The target was the ERCC4 domain-containing protein EP364R.

Target sequence: MVIQVDTREHKSEWERIQSQFDSLGVQYFRSKLYCGDYQSLENAKLCIDRKKDLQEICGNICQQHERFKAELIRAREAGIQLIILCEHGSDIKSVGDVYFWENPRKHKVIWKTVNGKKVKTVISDKAVDGCQLYKSLCTIRDKYGVRFEFCTKEETGRRIVELLT

Starting nanobody, numbered sequentially along the chain: EVQLLESGGGLVQPGGSLRLSCAASGFTSSSNPASWVRQAPGKGPEWVSAIDDDGGGTVYADSVKGRFTISRDNSKNTLYLQMNSLRAEDTAVYYCAKFDVVNGRSKVYRGQGTLVTVSS

Modelled complex:
């Protein structure tokens, strides 16, 4: 299997994943993809879109909704199974685990100076919690046929190979 | 209509050379990556080499590294495989392959192939 890697992957993320592919003996090359970040040259019907963590997914759903939705529709209309692989960490191994995720932005507190005094301020009380994100992922999966997969940053290369096989 | 036409196959002695060509037409993007795949008699397909959309990035199967060179001419929509130091085990039908999405359908397109026979 030879993996095509999209040319738009961020350099530091790619260098880590490249090292993992090298350790696995996987062959790959950089070339622009129709959709996603990783695809096998031998399988036109499956691609992987990598997400750094659940915060990135929250951003796609909440702040980049139209762009994210357009990408999901593009894959579906081409008959391409899209797998979103999220490198969140060892605490999240399935969509079900997302339900219990405690979003660190939900009640993040910082100190601001107001009229010469420091005031304790909640900066993101409206951030999506795990329960809300779980429901959104289930809706997206059901509506667009997208698969959600999870791993740690150390597992990414192995998981990509397994999922593209 | 999407078409891939391989040519340049033939009979050659061990240690000889051949240059394969693949003419592509009907693709929605000339910039998709392209590859060579071969199938020996009675065996499954074996990937040989791939080249990125502009010709800068190439990758080879270990069995052909140092002997085969993939290249492309995007102005002619043509893919090439220069095969040197040929061995009996290189005997196969050689196919070019290219990904595209045509009429809402993603597919790896493949030509009918060209036969390479390496024999004394």
């Amino acid at each position: 299997m030879v993996i095509q890697v999209d040319t738009r992957e961020h350099k530091s993320e790619w260098e880590r994943i490249q090292s993992q592919f090298d350790s696995l003996g996987v062959q790959y090359f950089r070339s622009k993809l129709y959709c996603g970040d990783y695809q096998s040259l031998e399988n036109a019907k499956l691609c992987i879109d990598r997400k750094k963590d659940l915060q990135e997914i929250c951003g796609n759903i909440c702040q980049q909704h139209e762009r994210f939705k357009a990408e999901l529709i593009r894959a579906r209309e081409a008959g391409i199974q899209l797998i979103i692989l999220c490198e969140h960490g060892s605490d999240i191994k399935s969509v079900g685990d997302v339900y219990f995720w405690e979003n660190p932005r939900k009640h993040k507190v910082i100190w601001k100076t107001v009229n010469g005094k420091k005031v304790k301020t909640v900066i993101s009380d409206k951030a999506v919690d795990g329960c809300q994100l779980y429901k959104s992922l289930c809706t997206i999966r059901d509506k667009y046929g997208v698969r959600f997969e999870f791993c740690t940053k150390e597992e990414t290369g192995r998981r990509i190979v397994e999922l593209l096989t | 209509e999407v078409q891939l036409l391989e040519s340049g196959g033939g009979l050659v002695q061990p240690g000889g050379s051949l240059r394969l060509s693949c003419a592509a037409s009907g693709f929605t993007s000339s910039s998709n990556p392209a590859s060579w795949v071969r199938q020996a008699p009675g065996k499954g397909p074996e990937w040989v080499s791939a080249i990125d959309d502009d010709g800068g990035g190439t990758v080879y199967a270990d069995s052909v590294k140092g002997r085969f060179t993939i290249s492309r001419d995007n102005s002619k929509n043509t893919l090439y495989l220069q095969m040197n130091s040929l061995r009996a085990e290189d005997t196969a039908v050689y196919y070019c392959a290219k990904f595209d999405v045509v009429n809402g359908r993603s597919k790896v397109y493949r030509g009918q192939g060209t036969l390479v026979t390496v024999s004394s």

All structures and binding effects described here were predicted by a model, and experiments might show otherwise.

The first step, Val101Ser+Arg105Leu, altered the binder's CDR3 loop, where Val101 rested against target Tyr34 and Ala78, and Arg105 grazed Ala78. The predicted verdict was a severely impaired binder. The variant could not be placed reliably on the target. Loss of valine's nonpolar contacts may have contributed, but the two mutations were not separated.

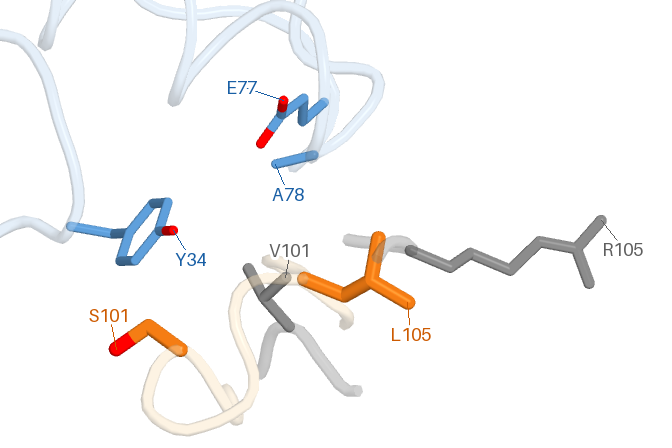
Val101Ser+Arg105Leu is shown with old side chains in gray, new ones in orange, and target Tyr34, Glu77 and Ala78 in blue. Only one of the repeated predictions is pictured each time, with dashes for its possible hydrogen bonds; some don't hold up in repeat predictions, and the text doesn't count them.

With the starting design still the incumbent, Phe99Glu replaced a CDR3 ring that lay against target Tyr34 and Ala44. The mutation greatly destabilized the modelled complex. No dependable binding geometry emerged, plausibly because a carboxylate is costly to bury and cannot reproduce aromatic packing.

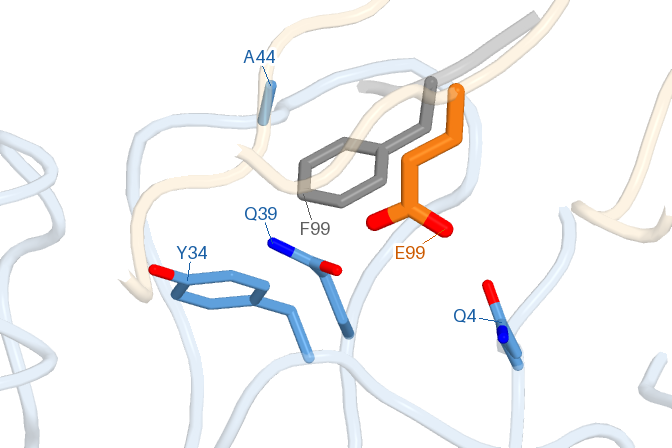
Phe99Glu is overlaid on the earlier design's pose, beside target Gln4, Tyr34, Gln39 and Ala44.

In CDR2, Asp52Leu changed a residue in marginal contact with target Phe29, Arg30 and Ser31. Introducing it sharply lowered predicted affinity. The binder's placement became uncertain, an effect that the aspartate's sparse contacts did not explain.

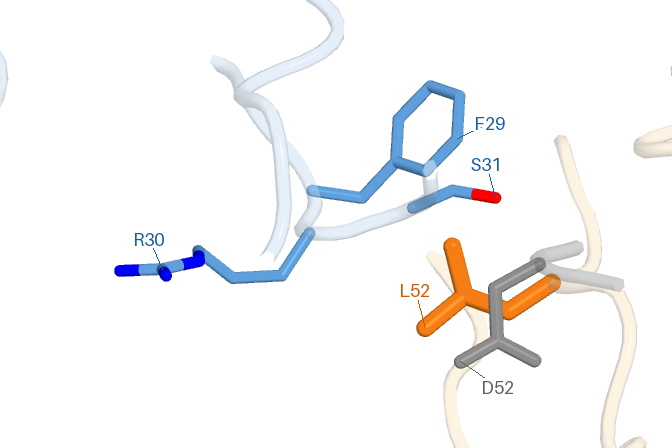
Asp52Leu appears with target Phe29, Arg30 and Ser31.

Asp52Leu+Lys107Ser combined the same mutation with replacement of a CDR3 lysine that brushed target Ala44. The pair was expected to strongly disfavor complex formation. Again no reliable pose was found, so Lys107Ser offered no evident rescue, although its own effect remained unknown.

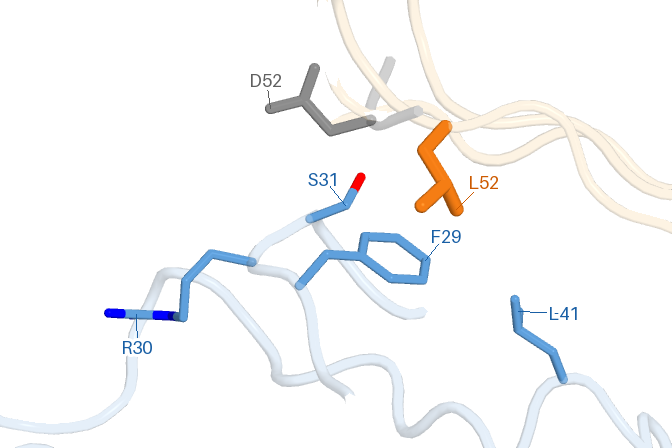
Asp52Leu is drawn near target Phe29, Arg30, Ser31 and Leu41.

Val59Gln+Val101Phe exchanged two binder valines, the first in CDR2 against target Phe29 and the second against target Tyr34 and Ala78. The computed verdict was a much poorer binder. Its contacts could not be assigned with confidence. Either added polarity beside Phe29 or added bulk at position 101 could have been responsible.

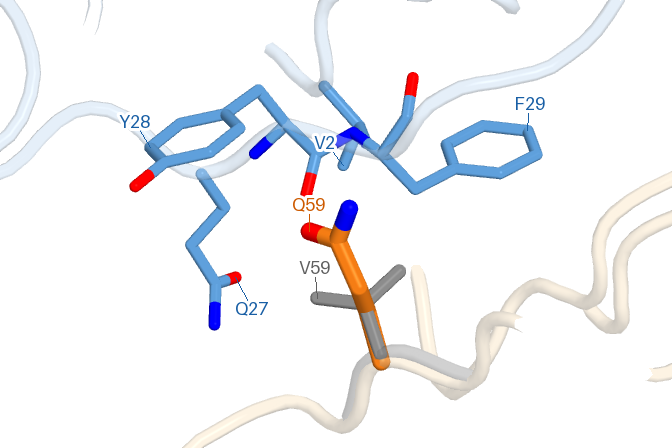
Val59Gln is superimposed on the earlier design's pose, with target Val2, Gln27, Tyr28 and Phe29.

Val101Trp changed only the valine that met target Tyr34 and Ala78. The predicted outcome was a heavily destabilized complex, with no well-defined pose. Together with the serine and phenylalanine variants, this suggested that the site suited a compact nonpolar side chain, though only tryptophan was tested alone.

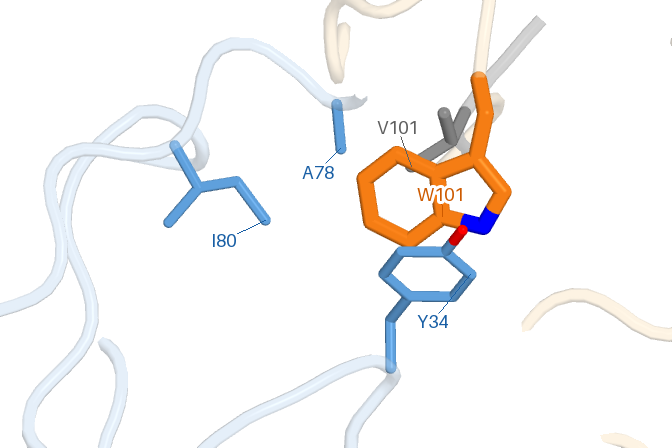
Val101Trp is shown among target Tyr34, Ala78 and Ile80.

Asp53Tyr+Gly104Tyr involved two peripheral binder residues: Asp53 in CDR2 skimmed target Ser31 and Lys32, while Gly104 in CDR3 skimmed target Glu77, Ala78 and Gly79. Introducing the tyrosines greatly reduced computed affinity. No trustworthy arrangement was obtained, perhaps because one or both rings crowded the interface or distorted a loop.

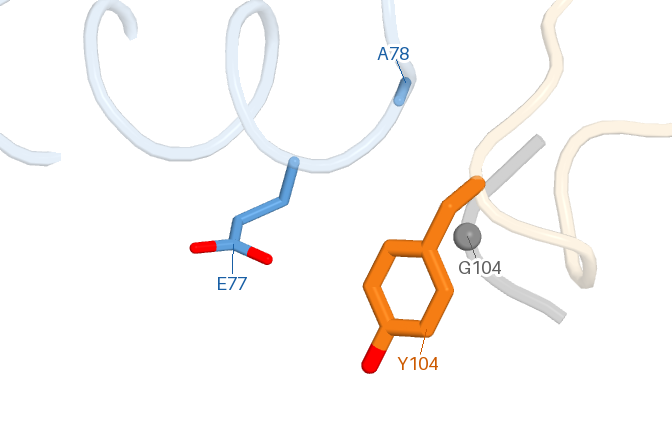
Gly104Tyr appears beside target Glu77 and Ala78.

Arg105Tyr replaced the CDR3 arginine that lightly touched target Ala78. In the prediction, it strongly disfavored complex formation. The pose was unresolved, and so slight an original contact offered no explanation. The starting design remained the incumbent.

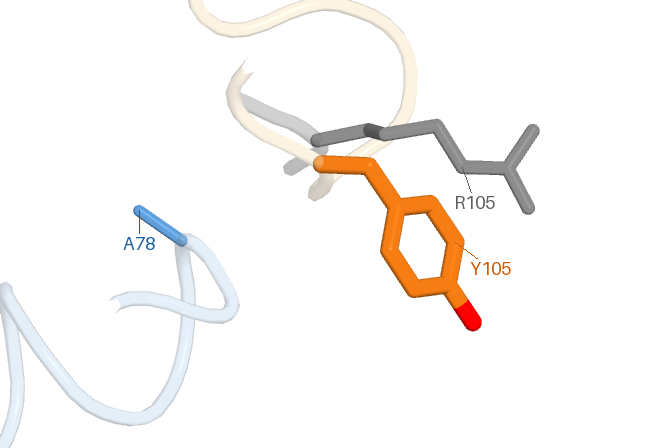
Arg105Tyr is drawn with target Ala78.

Pro33Ser+Gly104Ser altered a CDR1 proline seated against target Gln4 and Phe29, along with the glycine near target Glu77. The predicted verdict was an improved binder, which became the incumbent. Ser33 formed hydrogen bonds with target Gln4 and Ser31, and Ser104 with the backbone of Glu77. Framework Trp47 also gained a backbone hydrogen bond to target Gln27. Small hydroxyl groups probably reached polar partners without crowding, but this step alone could not divide the credit.

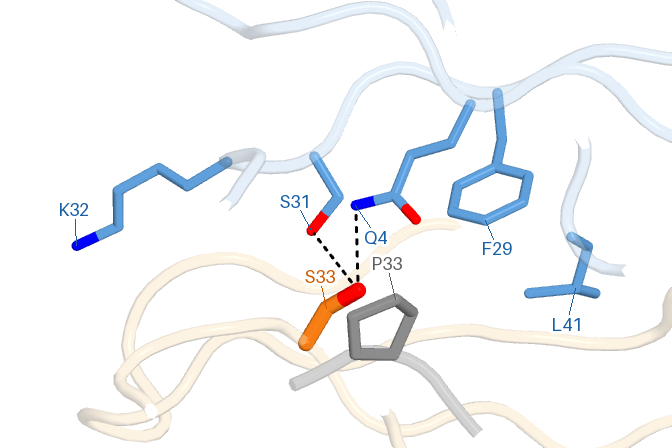
Pro33Ser is shown with target Gln4, Phe29, Ser31, Lys32 and Leu41.

The reversion Ser33Pro removed the hydroxyl bonded to target Gln4 and Ser31 while retaining binder Ser104. It destabilized the modelled complex and was not kept. Proline lay against target Phe29 but could form neither bond, and binder Trp47 lost both its bond to Gln27 and its packing against Phe29. Serine's polar contacts therefore appeared useful in this background.

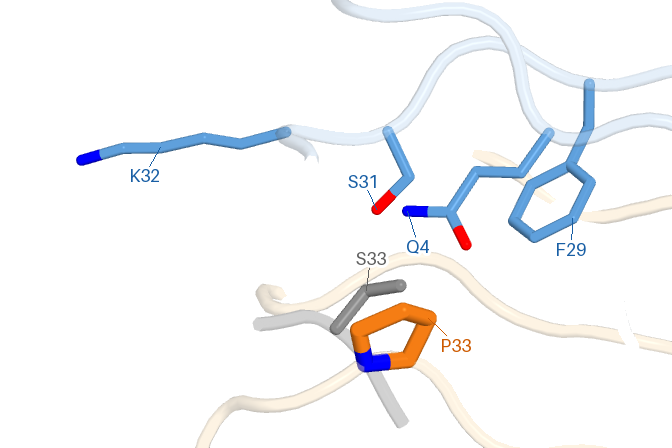
Ser33Pro appears with target Gln4, Phe29, Ser31 and Lys32.

Ser35Tyr+Ser104Asn changed a CDR1 serine that scarcely reached target Phe29 and Leu41, and the serine bonded to the target's Glu77 backbone. Introducing the pair lowered predicted affinity, leaving the incumbent in place. Tyr35 packed against Leu41 and bonded to its backbone, but Asn104 made only glancing contacts. The bonds from binder Ser33 to target Ser31 and from binder Trp47 to target Gln27 also disappeared. The tyrosine's gains may have been outweighed by these losses.

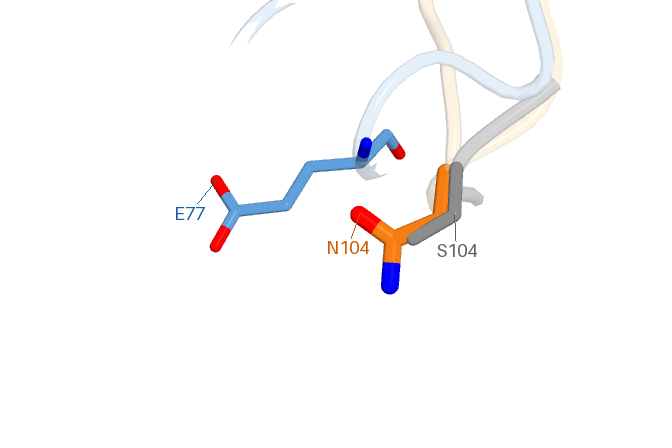
Ser104Asn is drawn beside target Glu77.

Ser106Ala removed a CDR3 hydroxyl that bonded to the backbones of target Ala44 and Ala78, from a residue also nestled against Ala44 and Ile80. The mutation was predicted to favor complex formation and was carried forward. Alanine preserved the packing and a backbone-to-backbone hydrogen bond with Ala78. The hydroxyl's bonds may not have repaid the cost of taking it out of water into this largely nonpolar site.

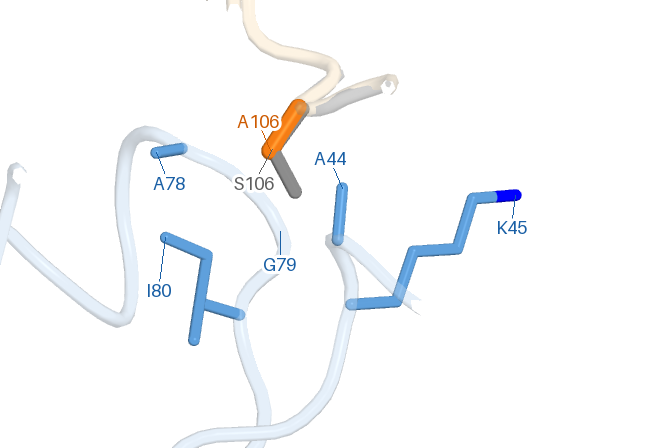
Ser106Ala is shown among target Ala44, Lys45, Ala78, Gly79 and Ile80.

Ser104Gly reverted a serine that, in the new incumbent, only brushed target Glu77, Ala78 and Gly79. The computed verdict was a roughly equivalent binder, and Ser104 was retained. Glycine made similarly faint contacts, while binder Ser33 lost its bond to target Ser31. Neither that bond nor the hydroxyl at position 104 seemed essential here.

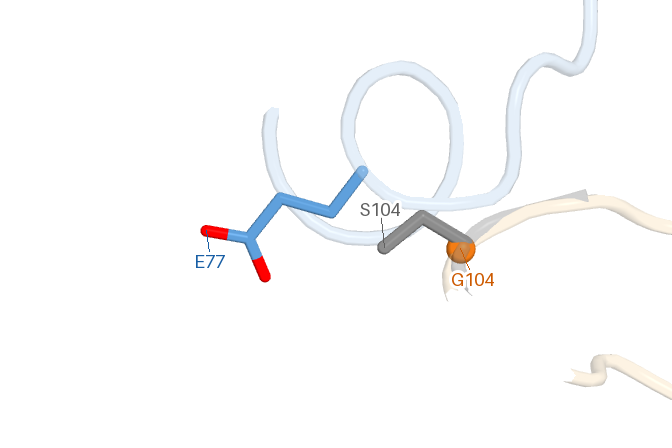
Ser104Gly appears next to target Glu77.

Ser33Pro was then applied to the Ala106 incumbent, again removing the hydrogen bonds to target Gln4 and Ser31. It left the predicted stability of the complex about unchanged, so Ser33 stayed. Proline met target Phe29, and Trp47 lost the same contacts as before. This time, however, the binder's own Ser31 bonded to the backbone of target Lys32 and packed against target Leu33 and Tyr34. These contacts may have compensated, suggesting that the value of Ser33 depended on its background.

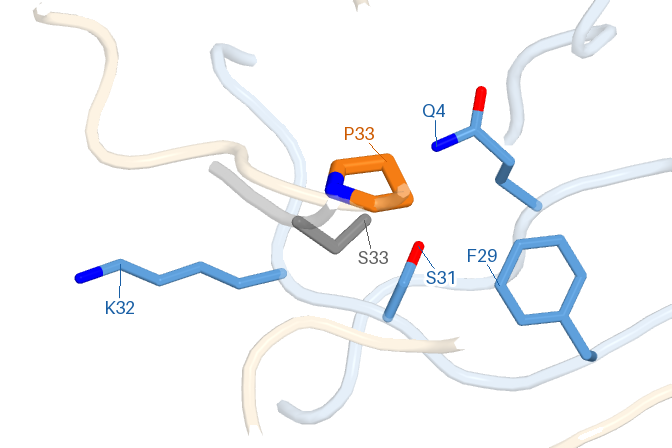
Ser33Pro is drawn near target Gln4, Phe29, Ser31 and Lys32.

Phe99Tyr+Ala106Pro changed the ring against target Tyr34 and Ala44, and the alanine that contacted target Ala44 and Ile80 and bonded through its backbone to Ala78. Introducing both sharply lowered expected affinity, and neither was kept. Tyr99 added contact with target Gln39, while Pro106 touched target Ala44, Lys45, Gly79 and Ile80 but lost the backbone bond. Binder Ser104 regained its bond to target Glu77. Proline's rigid ring and missing amide hydrogen offered a plausible cause, although a penalty from tyrosine could not be excluded.

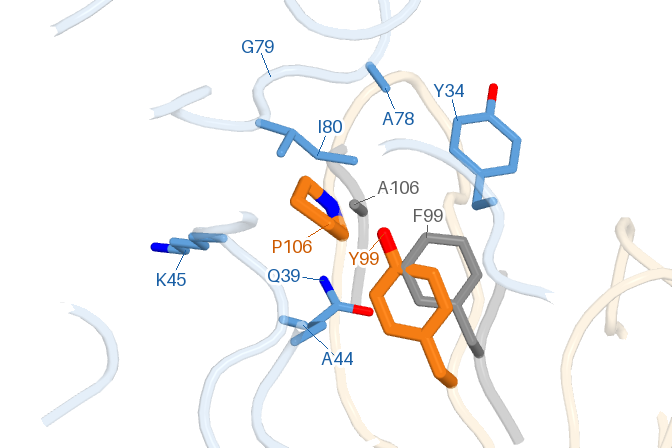
Phe99Tyr+Ala106Pro is shown with target Tyr34, Gln39, Ala44, Lys45, Ala78, Gly79 and Ile80.

Gly57Asn+Val108Ile altered a CDR2 glycine with no persistent target contact and a CDR3 valine resting on target Ala44. The pair was predicted to favor complex formation and entered the incumbent. Asn57 lay against target Arg30 and bonded to its backbone, while Ile108 spanned target Glu42, Asn43 and Ala44. Elsewhere, binder Ser33 and Asp52 gained packing against target Phe29 and Ser31, respectively, and Ser33 lost its bond to Ser31. Binder Tyr60 replaced Trp47 in backbone bonding to target Gln27, and Trp47 no longer packed against Phe29. Both larger side chains plausibly extended the interface, but neither was tested alone.

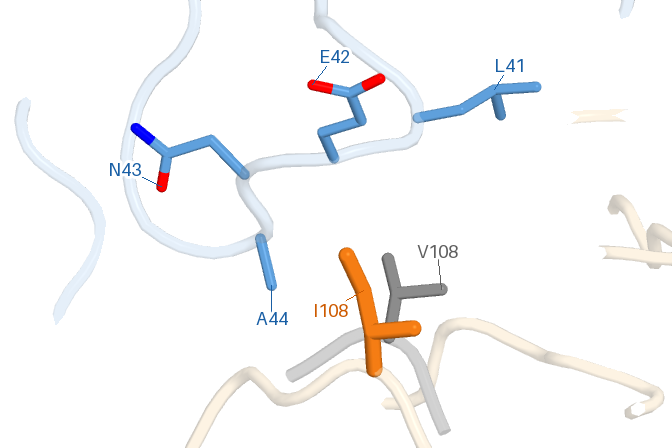
Val108Ile appears with target Leu41, Glu42, Asn43 and Ala44.

The best design overall carried Pro33Ser+Gly57Asn+Gly104Ser+Ser106Ala+Val108Ile. It ranked far above the starting design in predicted binding, and its interface was modelled with confidence.

Its sequence was: EVQLLESGGGLVQPGGSLRLSCAASGFTSSSNSASWVRQAPGKGPEWVSAIDDDGGNTVYADSVKGRFTISRDNSKNTLYLQMNSLRAEDTAVYYCAKFDVVNSRAKIYRGQGTLVTVSS

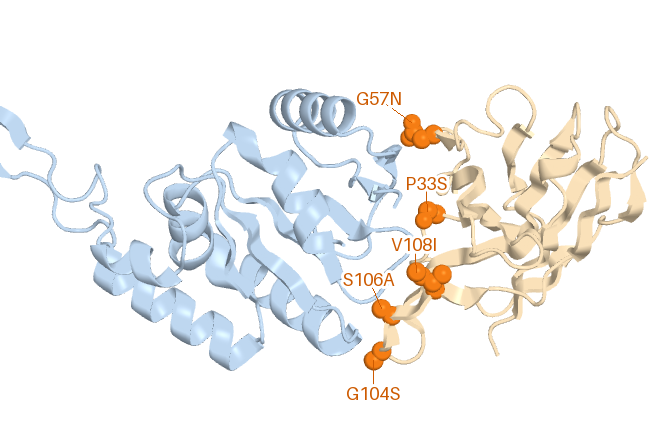
The whole final complex is shown with the target in pale blue, the binder in pale orange, and side chains differing from the start as orange spheres.

Taken together, the predictions favored a binder that engaged two patches of the target. Around target Tyr34, Ala44, Ala78 and Ile80, CDR3 supplied closely fitted nonpolar side chains: aromatic Phe99, compact Val101, aliphatic Ile108, and a small Ala106 whose backbone could bond to Ala78. Around target Phe29, binder Ala50 and Val59 provided nonpolar packing, with Trp47 against neighboring target Val2 and Gln27. Small polar binder residues completed this patch, with Ser33 bonding to target Gln4, Asp52 lying against Ser31, and Asn57 reaching the Arg30 backbone. The advantage of serine at position 33 depended on context, and position 104 accepted either serine or glycine.

The predictions disfavored glutamate at binder position 99, tryptophan at 101, leucine at 52 and tyrosine at 105, even though Arg105 lay near the like charge of target Lys45 in the best design. Paired mutations also argued, less directly, against proline at 106 and bulky rings at 35, 53 or 104. Modest changes in size that preserved the nonpolar packing and the backbone bond to Ala78 fared best, and faint contact with the target did not mean that a position was free to vary.